Recognition of a LAMTOR3-like protein by a designed minibinder

The target is the ragulator complex protein LAMTOR3-like from Homosclerophorida, or possibly one domain of it: MAEEVQEYFKLILPTIEGLEAIVVTDKDGIPIAKASSGSVPQLALKPAFLSTFAMASEQANKLGLSQNKSIICMYSGHQLVQFNYHPVVVSLIAQESANTGSLLAVENEIQRALAELRNAVEFS

The starting design is a minibinder of 63 residues: MEIRRFEHDGRTYVEAFDDNGRPLFVAPEEWADRVRELAEAFPDPRIAVIPDEDGYHLVFYEP

Predicted structure:
């Protein structure tokens, strides 16, 4: 459920230095679940911004590139890391100084949480 | 569009530039035509395609 996932994300946020938000959206950028700190840029949370990069992942799949593992956006002031877990997209928004490798490693914790939620739903 | 090739970690990469000399994309040579199509869908961002063992990462960046 979205509420359970949000509580889990709230526990993860403070464990990664520089991580400011974890957002789960559909492919159009509409939020399903999120956790954020007060320092996250509000423009980074907007559906139009997040969906731009989800669209890039979809275009790459149509072109027959191998498996896209992530989208990384390196901007002044912040970075964005997206993982595509059809049918949802997970976005990590972080400070520019955050360690990108640490952000990529968070994927494993997120995948476990999403998989556990998916399994629980299938039993109900 | 101008094309350069270079070697890195045993793989040939293509670097593409527009008519004004601005970078458009970087990708492994075998993916260059498909990455060109992707870059055309996103006309202002620069794109790097970074292969990994069983997939790739897309990096969008600005100067």
């Amino acid at each position: 459920m979205a509420e359970e996932v949000q509580e889990y994300f709230k526990l993860i946020l403070p464990t990664i230095e520089g991580l400011e938000a974890i957002v789960v959206t559909d492919k159009d950028g509409i939020p399903i679940a999120k956790a954020s700190s007060g320092s996250v840029p509000q423009l980074a949370l907007k559906p139009a911004f997040l969906s731009t990069f989800a669209m890039a992942s979809e275009q790459a799949n149509k072109l027959g590139l191998s498996q896209n593992k992530s989208i990384i956006c390196m901007y002044s002031g912040h970075q964005l890391v997206q993982f595509n877990y059809h049918p949802v997209v997970v976005s990590l928004i972080a400070q520019e100084s955050a360690n990108t490798g640490s952000l990529l490693a968070v994927e494993n914790e997120i995948q476990r949480a999403l998989a556990e939620l998916r399994n629980a739903v299938e039993f109900s | 569009m101008e094309i350069r090739r270079f070697e890195h970690d045993g793989r040939t990469y293509v670097e593409a530039f527009d008519d004004n000399g601005r970078p458009l994309f970087v990708a492994p040579e075998e993916w260059a035509d498909r990455v060109r199509e992707l870059a055309e869908a996103f006309p202002d961002p620069r794109i790097a395609v970074i292969p990994d063992e069983d997939g790739y990462h897309l990096v969008f960046y600005e100067p």

The site combines a target strand, Ser70 to Tyr75, with a neighbouring helix bearing Phe53, Ala56, Gln59, Ala60 and Leu63. A loop containing Leu65 to Lys69 connects them. The binder's fifth strand pairs with the target strand through backbone hydrogen bonds, its first helix lies against the target's helix and loop, and its Asp52 forms a salt bridge with target Lys69.

Nothing here is measured: the structures are predicted, and each effect on binding is a computed judgement of the modelled interface. Every round alters the best design so far, called the reference, and is compared with it.

Round 1 makes the change L58F, and the predicted effect is negative. In the reference, binder Leu58 sits in the pairing strand, with its backbone bonded to target Ser70 and Ile72 and its side chain against Ile71. The phenylalanine variant cannot be placed reliably on the target. A rigid ring may suit this position less well than the smaller leucine, which stays.

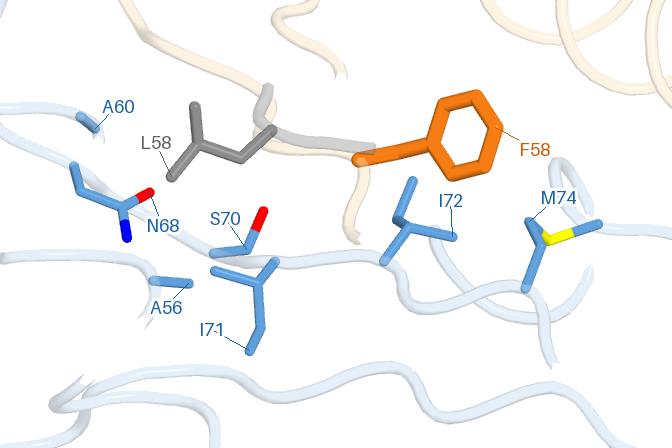
L58F near target Ala56, Ser70, Ile71 and Ile72, with the old side chain in gray, the new one in orange and target residues in blue. Dashes in these pictures mark polar contacts in a single prediction; the text counts only contacts that most of the models share.

In round 2, E37D leaves predicted binding about the same. Glu37, in the binder's first helix, touches target Leu63, whereas the shorter aspartate makes no consistent contact. Binder Val35 also loses touch with target Leu65. These contacts appear to matter little, and the reference is unchanged.

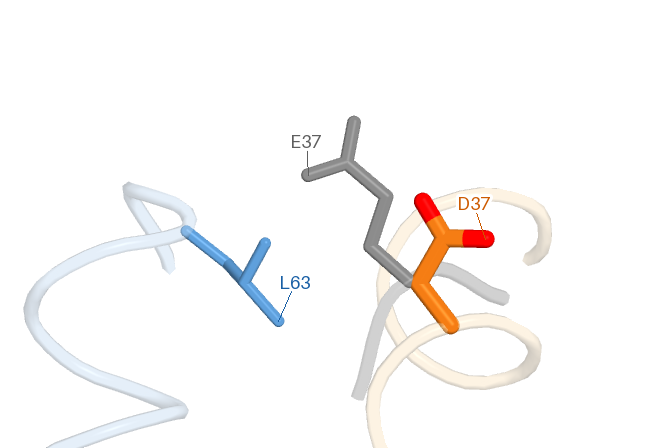
E37D beside target Leu63.

Round 3 combines R34Y and Y56H, and the modelled interface improves. On the binder's helix, Arg34 lay against target Leu63 and Leu65 and hydrogen-bonded to the backbone of Gly64. Tyr34 keeps both leucines, adds Gln59 and Ala60, and bonds to the backbone of Ala56 instead. In the pairing strand, binder Tyr56 rested on target Ala60 and the loop from Leu65 to Asn68. His56 covers less of that surface, but keeps the backbone pairing with Gln67 and Lys69 and adds hydrogen bonds to Ser66, Asn68 and the loop's backbone.

Elsewhere, binder Glu62 gains a backbone bond to target Met74, while binder Val35, Glu37 and Phe42 lose contacts. A broad ring on the helix and a polar ring on the loop both make chemical sense, but this round cannot divide the credit. Both changes enter the reference.

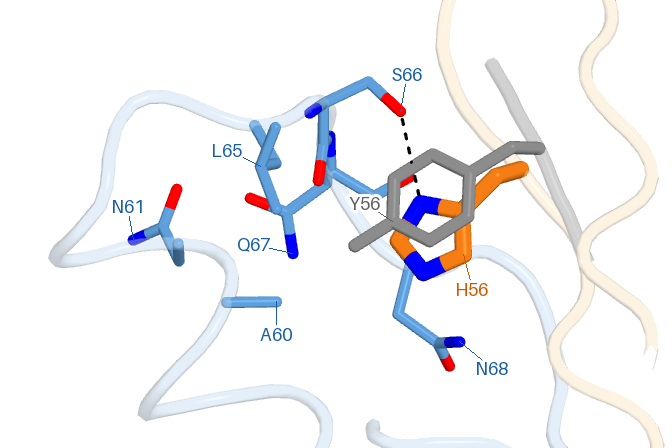
Y56H among target Leu65, Ser66, Gln67 and Asn68.

Y61L, in round 4, is expected to hurt. Binder Tyr61, on the pairing strand, lies against target Met74, and with leucine there the model finds no convincing arrangement of the complex. Aromatic rings often associate favourably with methionine, which may be what is lost. Tyr61 is retained.

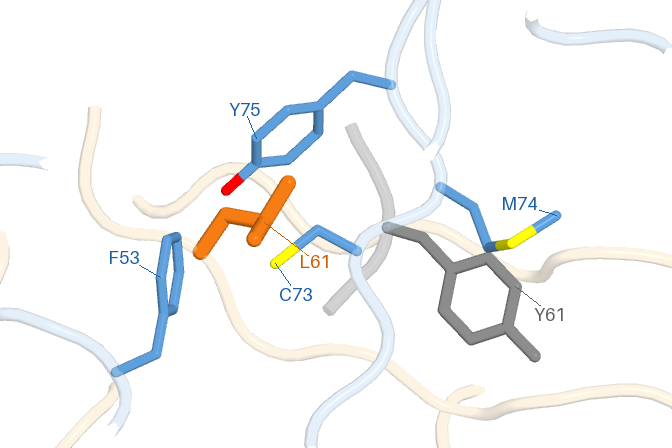
Y61L, laid onto the earlier design's pose, near target Cys73, Met74 and Tyr75.

Round 5 introduces H56K, and the variant is expected to be a much weaker binder. Binder His56 hydrogen-bonds to target Ser66 and Asn68, while the lysine variant has no dependable placement. A flexible chain probably cannot reproduce the ring's bonding geometry, and its positive charge may be unwelcome near target Lys69. The change is dropped.

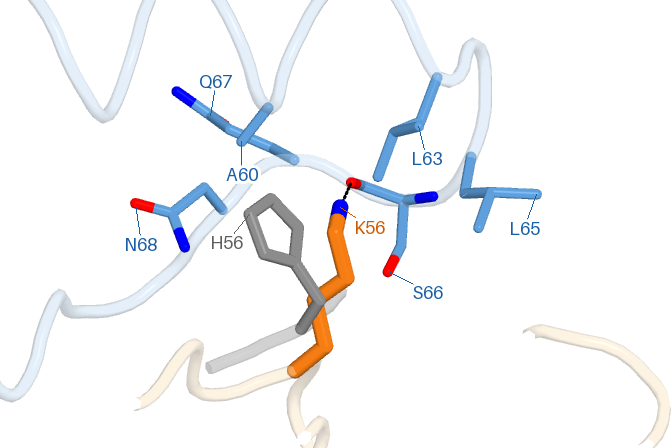
H56K with target Ala60, Leu63 and the loop from Leu65 to Asn68.

With G55Y in round 6, the modelled interface deteriorates sharply. Binder Gly55, at the start of the pairing strand, only grazes target Ser66, Gln67 and Lys69. Tyrosine leaves the binding mode uncertain. It may crowd the target loop or disturb a backbone shape that glycine adopts easily, and the reference keeps glycine.

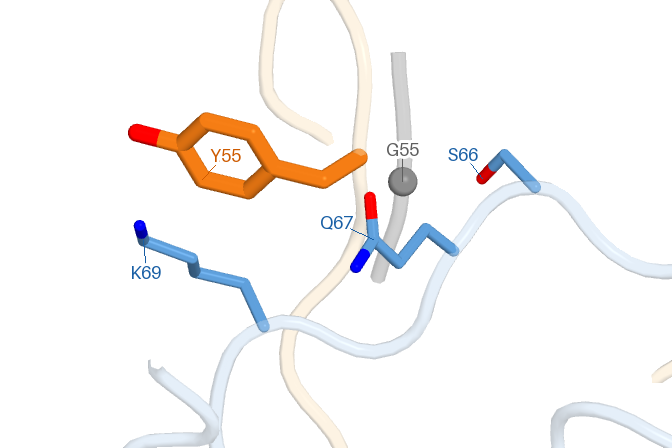
G55Y next to target Ser66, Gln67 and Lys69.

Round 7 tries D52R, which is predicted to impair binding severely. Asp52, on the binder's fourth strand, lies against target Lys69 and forms a salt bridge with it. No trustworthy complex emerges with arginine. The likely cause is that attraction between opposite charges becomes repulsion between like ones. Asp52 remains.

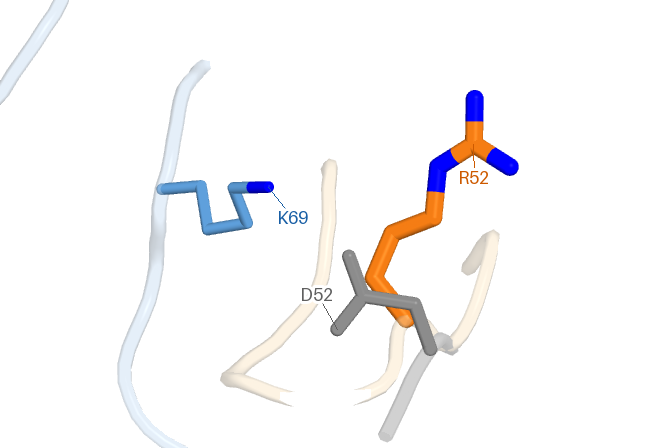
D52R beside target Lys69.

The change in round 8 is E62L, and its predicted effect is positive. At the far end of the pairing strand, binder Glu62 bonded to target Met74 through the backbone and touched Tyr75. Leu62 keeps that bond and contacts Cys73 in this model. An uncharged side chain plausibly suits this largely nonpolar end of the site better than a carboxylate. E62L is carried forward.

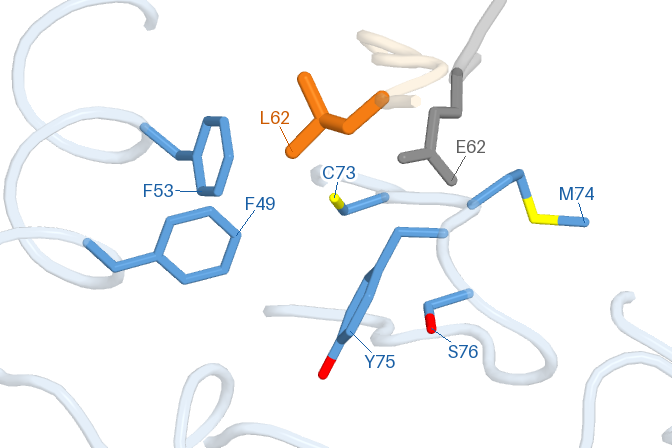
E62L near target Phe53, Cys73, Met74 and Tyr75.

Round 9 makes P45Y, and the result is expected to be a much stronger binder. Pro45, in a binder loop, had no persistent contact with the target. Tyr45 reaches target Phe53 and Cys73, both of which binder Phe60 also touches. The ring seems to enlarge an existing hydrophobic cluster, bringing an idle position into the interface. This design becomes the reference.

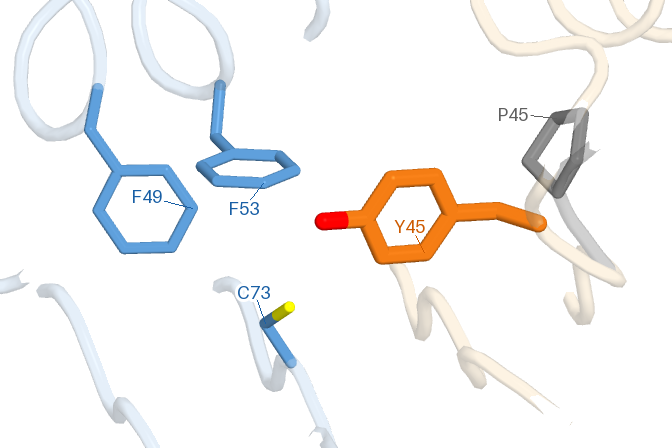
P45Y with target Phe49, Phe53 and Cys73.

Round 10 pairs F42I with L58Y, and together they are expected to hurt badly. In the current reference, binder Phe42 rests from its loop on target Thr52 and Phe53, and binder Leu58 touches target Ala56 while pairing with Ser70 and Ile72. The double variant cannot be positioned with confidence. Loss of a ring at 42, added bulk at 58, or both could be responsible, and neither change is kept.

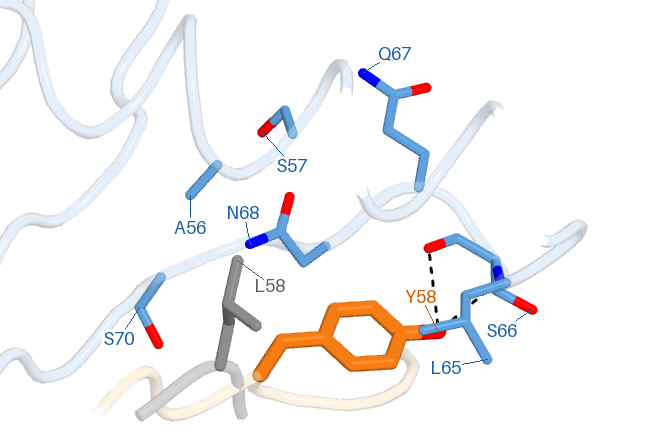
L58Y near target Ala56, Ser57, Asn68 and Ser70.

In round 11, D52R is applied to the updated reference, and the predicted effect is strongly negative. Binder Asp52 here holds target Lys69 through a backbone hydrogen bond as well as the salt bridge, and arginine again leaves the complex unresolved. The gains at the other end of the interface apparently cannot offset this charge reversal, so it is rejected.

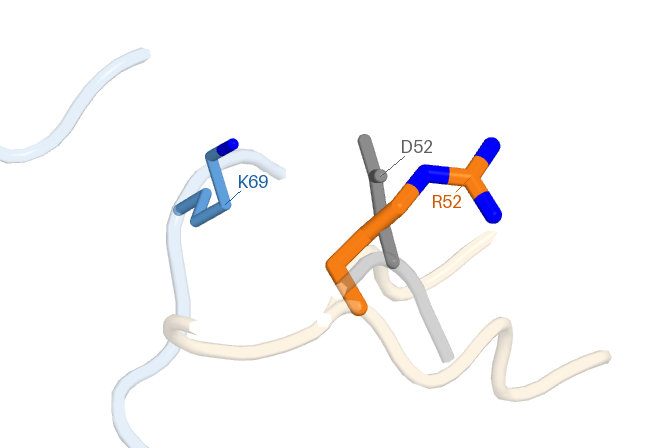
D52R and the neighbouring target residue Lys69.

F60V, in round 12, is predicted to impair binding greatly. Binder Phe60 spans target Phe53 on the helix and Ile71 and Cys73 on the strand, while its backbone pairs with Ile72 and Met74. The valine variant yields no credible binding mode. Although valine is well suited to strands, it is probably too short to fill this space. Phe60 stays.

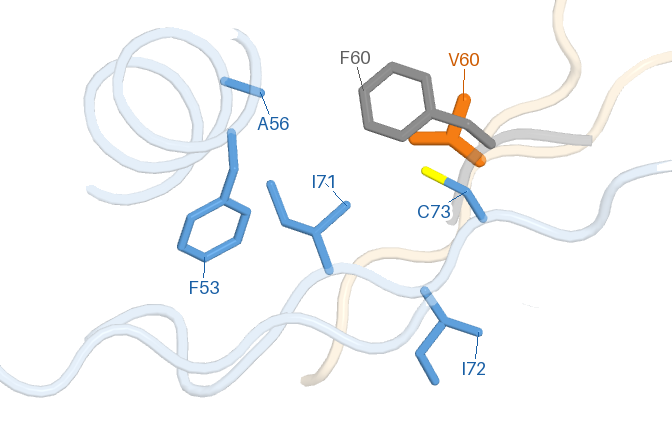
F60V among target Phe53, Ala56, Ile71 and Cys73.

Round 13 combines L58F and L62F, and the modelled interface deteriorates. Binder Phe58 keeps leucine's backbone bonds and its contact with target Ala56, and adds Ala60 and Ile71. Binder Phe62 bonds to target Met74 and touches Tyr75, just as Leu62 does in the current reference. Binder His56 also gains contact with target Gln67. These added contacts do not explain the decline, although it agrees with L58F alone in round 1. Both leucines are retained.

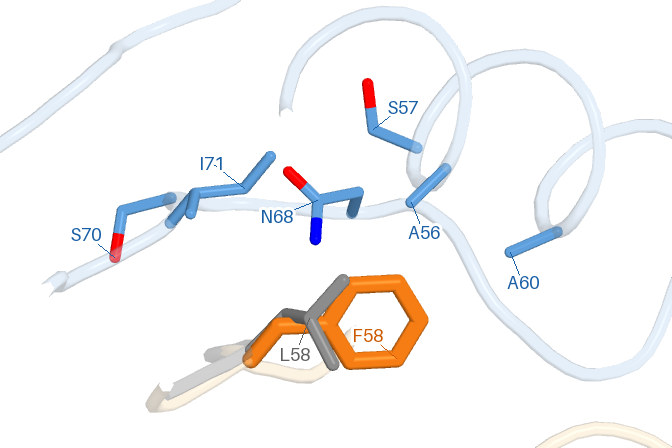
L58F with target Ala56, Ala60, Ser70 and Ile71.

Round 14 introduces Y45E, giving what is expected to be a far weaker binder. Binder Tyr45 covered target Phe53 and Cys73; glutamate leaves both and instead touches and hydrogen-bonds to Tyr75. Target Lys69 also loses its salt bridge with binder Glu53 and its backbone hydrogen bond with binder Asp52, though binder His56 and Leu58 gain contacts. A polar bond seems a poor substitute for covering the hydrophobic patch, and Tyr45 stays.

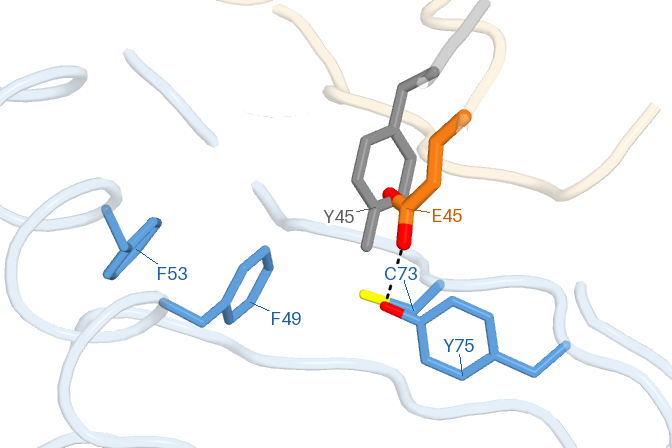
Y45E near target Phe49, Phe53, Cys73 and Tyr75.

In round 15, G55D is expected to hurt. Where binder Gly55 only brushed the target loop, aspartate settles against Gln67 and Lys69, but forms no salt bridge. Binder His56 gains contact with target Gln67, while binder Asp52 loses its backbone hydrogen bond to Lys69. Taken with G55Y, this suggests that a side chain here upsets the local geometry. The change is not adopted.

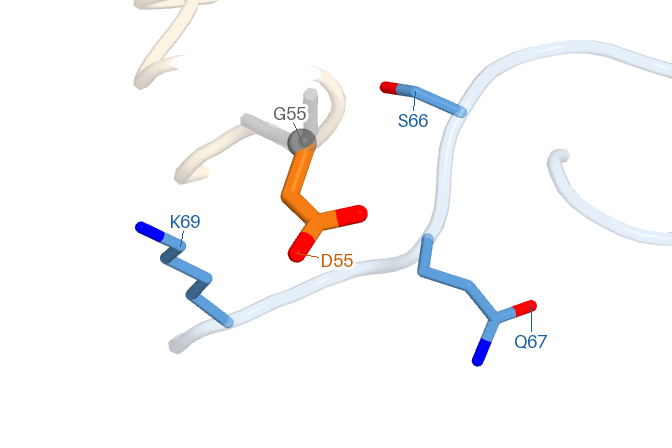
G55D beside target Ser66, Gln67 and Lys69.

Round 16 tests H56F, with a large negative predicted effect. Binder His56 bonds to target Ser66, Asn68 and the backbone of Gln67, and the phenylalanine variant finds no settled place on the target. Its ring can neither donate nor accept ordinary hydrogen bonds. Since the starting design accommodated tyrosine here, missing polarity is a likelier cause than size alone. His56 is kept.

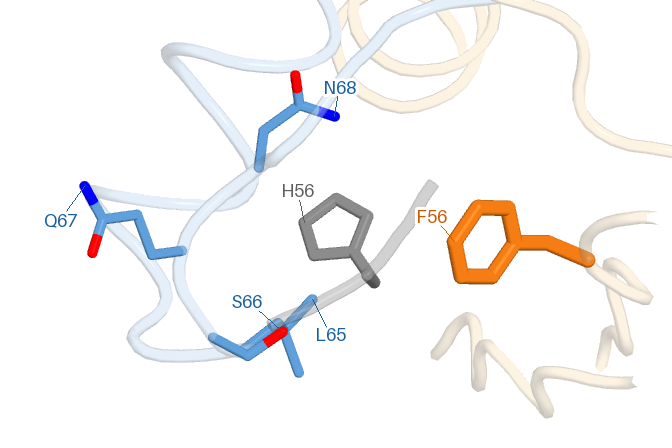
H56F, laid onto the earlier design's pose, with target Leu65, Ser66, Gln67 and Asn68.

With E30W and F60M in round 17, the modelled interface deteriorates markedly. Position 30, in the binder's first helix, only skims target Leu65 as either glutamate or tryptophan. Binder Met60 preserves the backbone pairing and the contact with target Phe53, but loses Ile71 and Cys73, while binder Leu58 picks up Ile71. Thinner packing at 60 is the more plausible cause, though the changes are not separated. The reference stands.

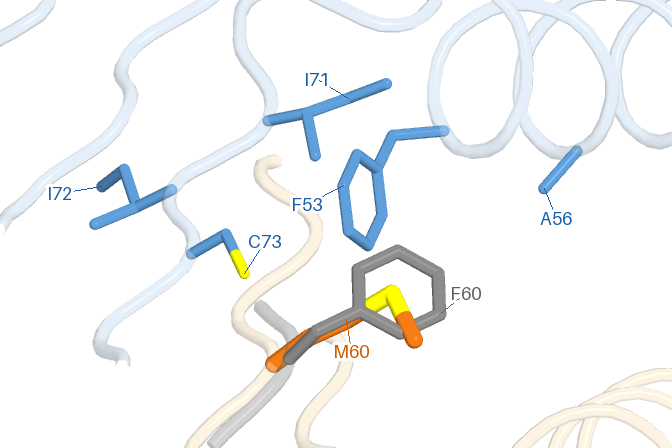
F60M near target Phe53, Ile71, Ile72 and Cys73.

Round 18 makes Y34H, which is predicted to impair binding substantially. On the binder's helix, His34 still touches target Gln59 and Leu63, but lacks tyrosine's contacts with Ala60 and Leu65 and its hydrogen bond to the Ala56 backbone. New contacts from binder Leu58 to target Ile71 and from binder Phe60 to target Ala56 do not make up the difference. Tyrosine's longer reach and hydroxyl appear to matter in their own right, and it remains.

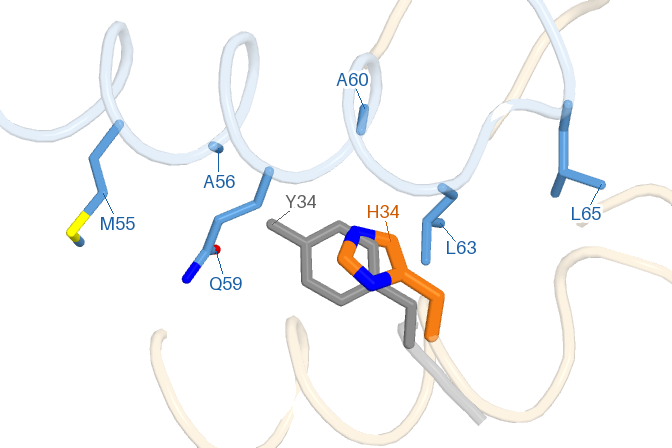
Y34H among target Ala56, Gln59, Ala60, Leu63 and Leu65.

Round 19 pairs E30W with F60R, and the variant is expected to be a much weaker binder. In the reference, binder Glu30 hardly meets target Leu65, while binder Phe60 sits among target Phe53, Ile71 and Cys73. The variant gives no reliable complex. Burying a charge in that nonpolar space is the probable difficulty, although a contribution from Trp30 cannot be excluded. Neither change is carried forward.

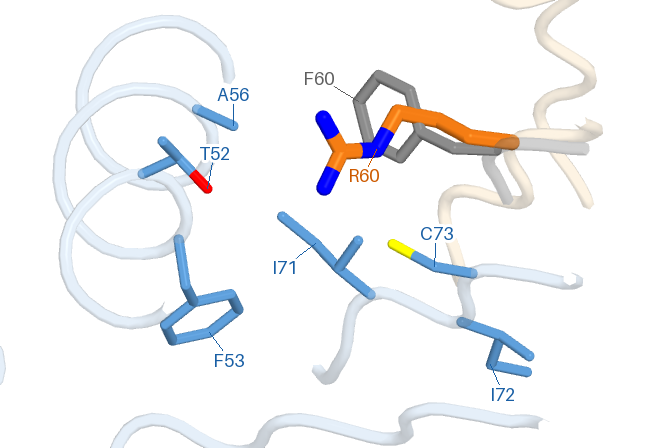
F60R with target Thr52, Phe53, Ala56, Ile71 and Cys73.

The best design overall is the one from round 9, which carries R34Y, P45Y, Y56H and E62L and is expected to be a far stronger binder than the start. Its interface is modelled with confidence, and its sequence is: MEIRRFEHDGRTYVEAFDDNGRPLFVAPEEWADYVRELAEAFPDYRIAVIPDEDGHHLVFYLP

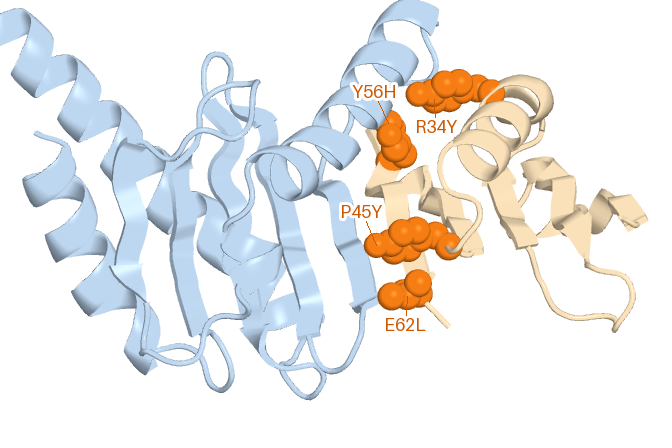
The whole final complex, with the target in pale blue, the binder in pale orange and the side chains that differ from the start as orange spheres.

Against this target, the predictions favour a binder that pairs its backbone with the stretch from Gln67 to Met74 and covers the adjoining nonpolar surface with aromatic rings. Binder Phe60 bridges the target's helix and strand, Tyr45 extends that cluster over target Phe53 and Cys73, and Tyr34 lies along the target helix while bonding to its backbone. In support, the predictions prefer tyrosine to leucine at binder position 61, against target Met74, and leucine to glutamate at 62. At the target loop they favour polar partners: histidine at binder position 56 for Ser66 and Asn68, and aspartate at 52 for Lys69.

They disfavour a positive charge at binder position 52 or 56, a wholly nonpolar ring at 56, and smaller or charged replacements for the rings at 34, 45 and 60. They also favour keeping glycine at 55 and leucine at 58, where larger side chains can add contacts and still give weaker predicted binding.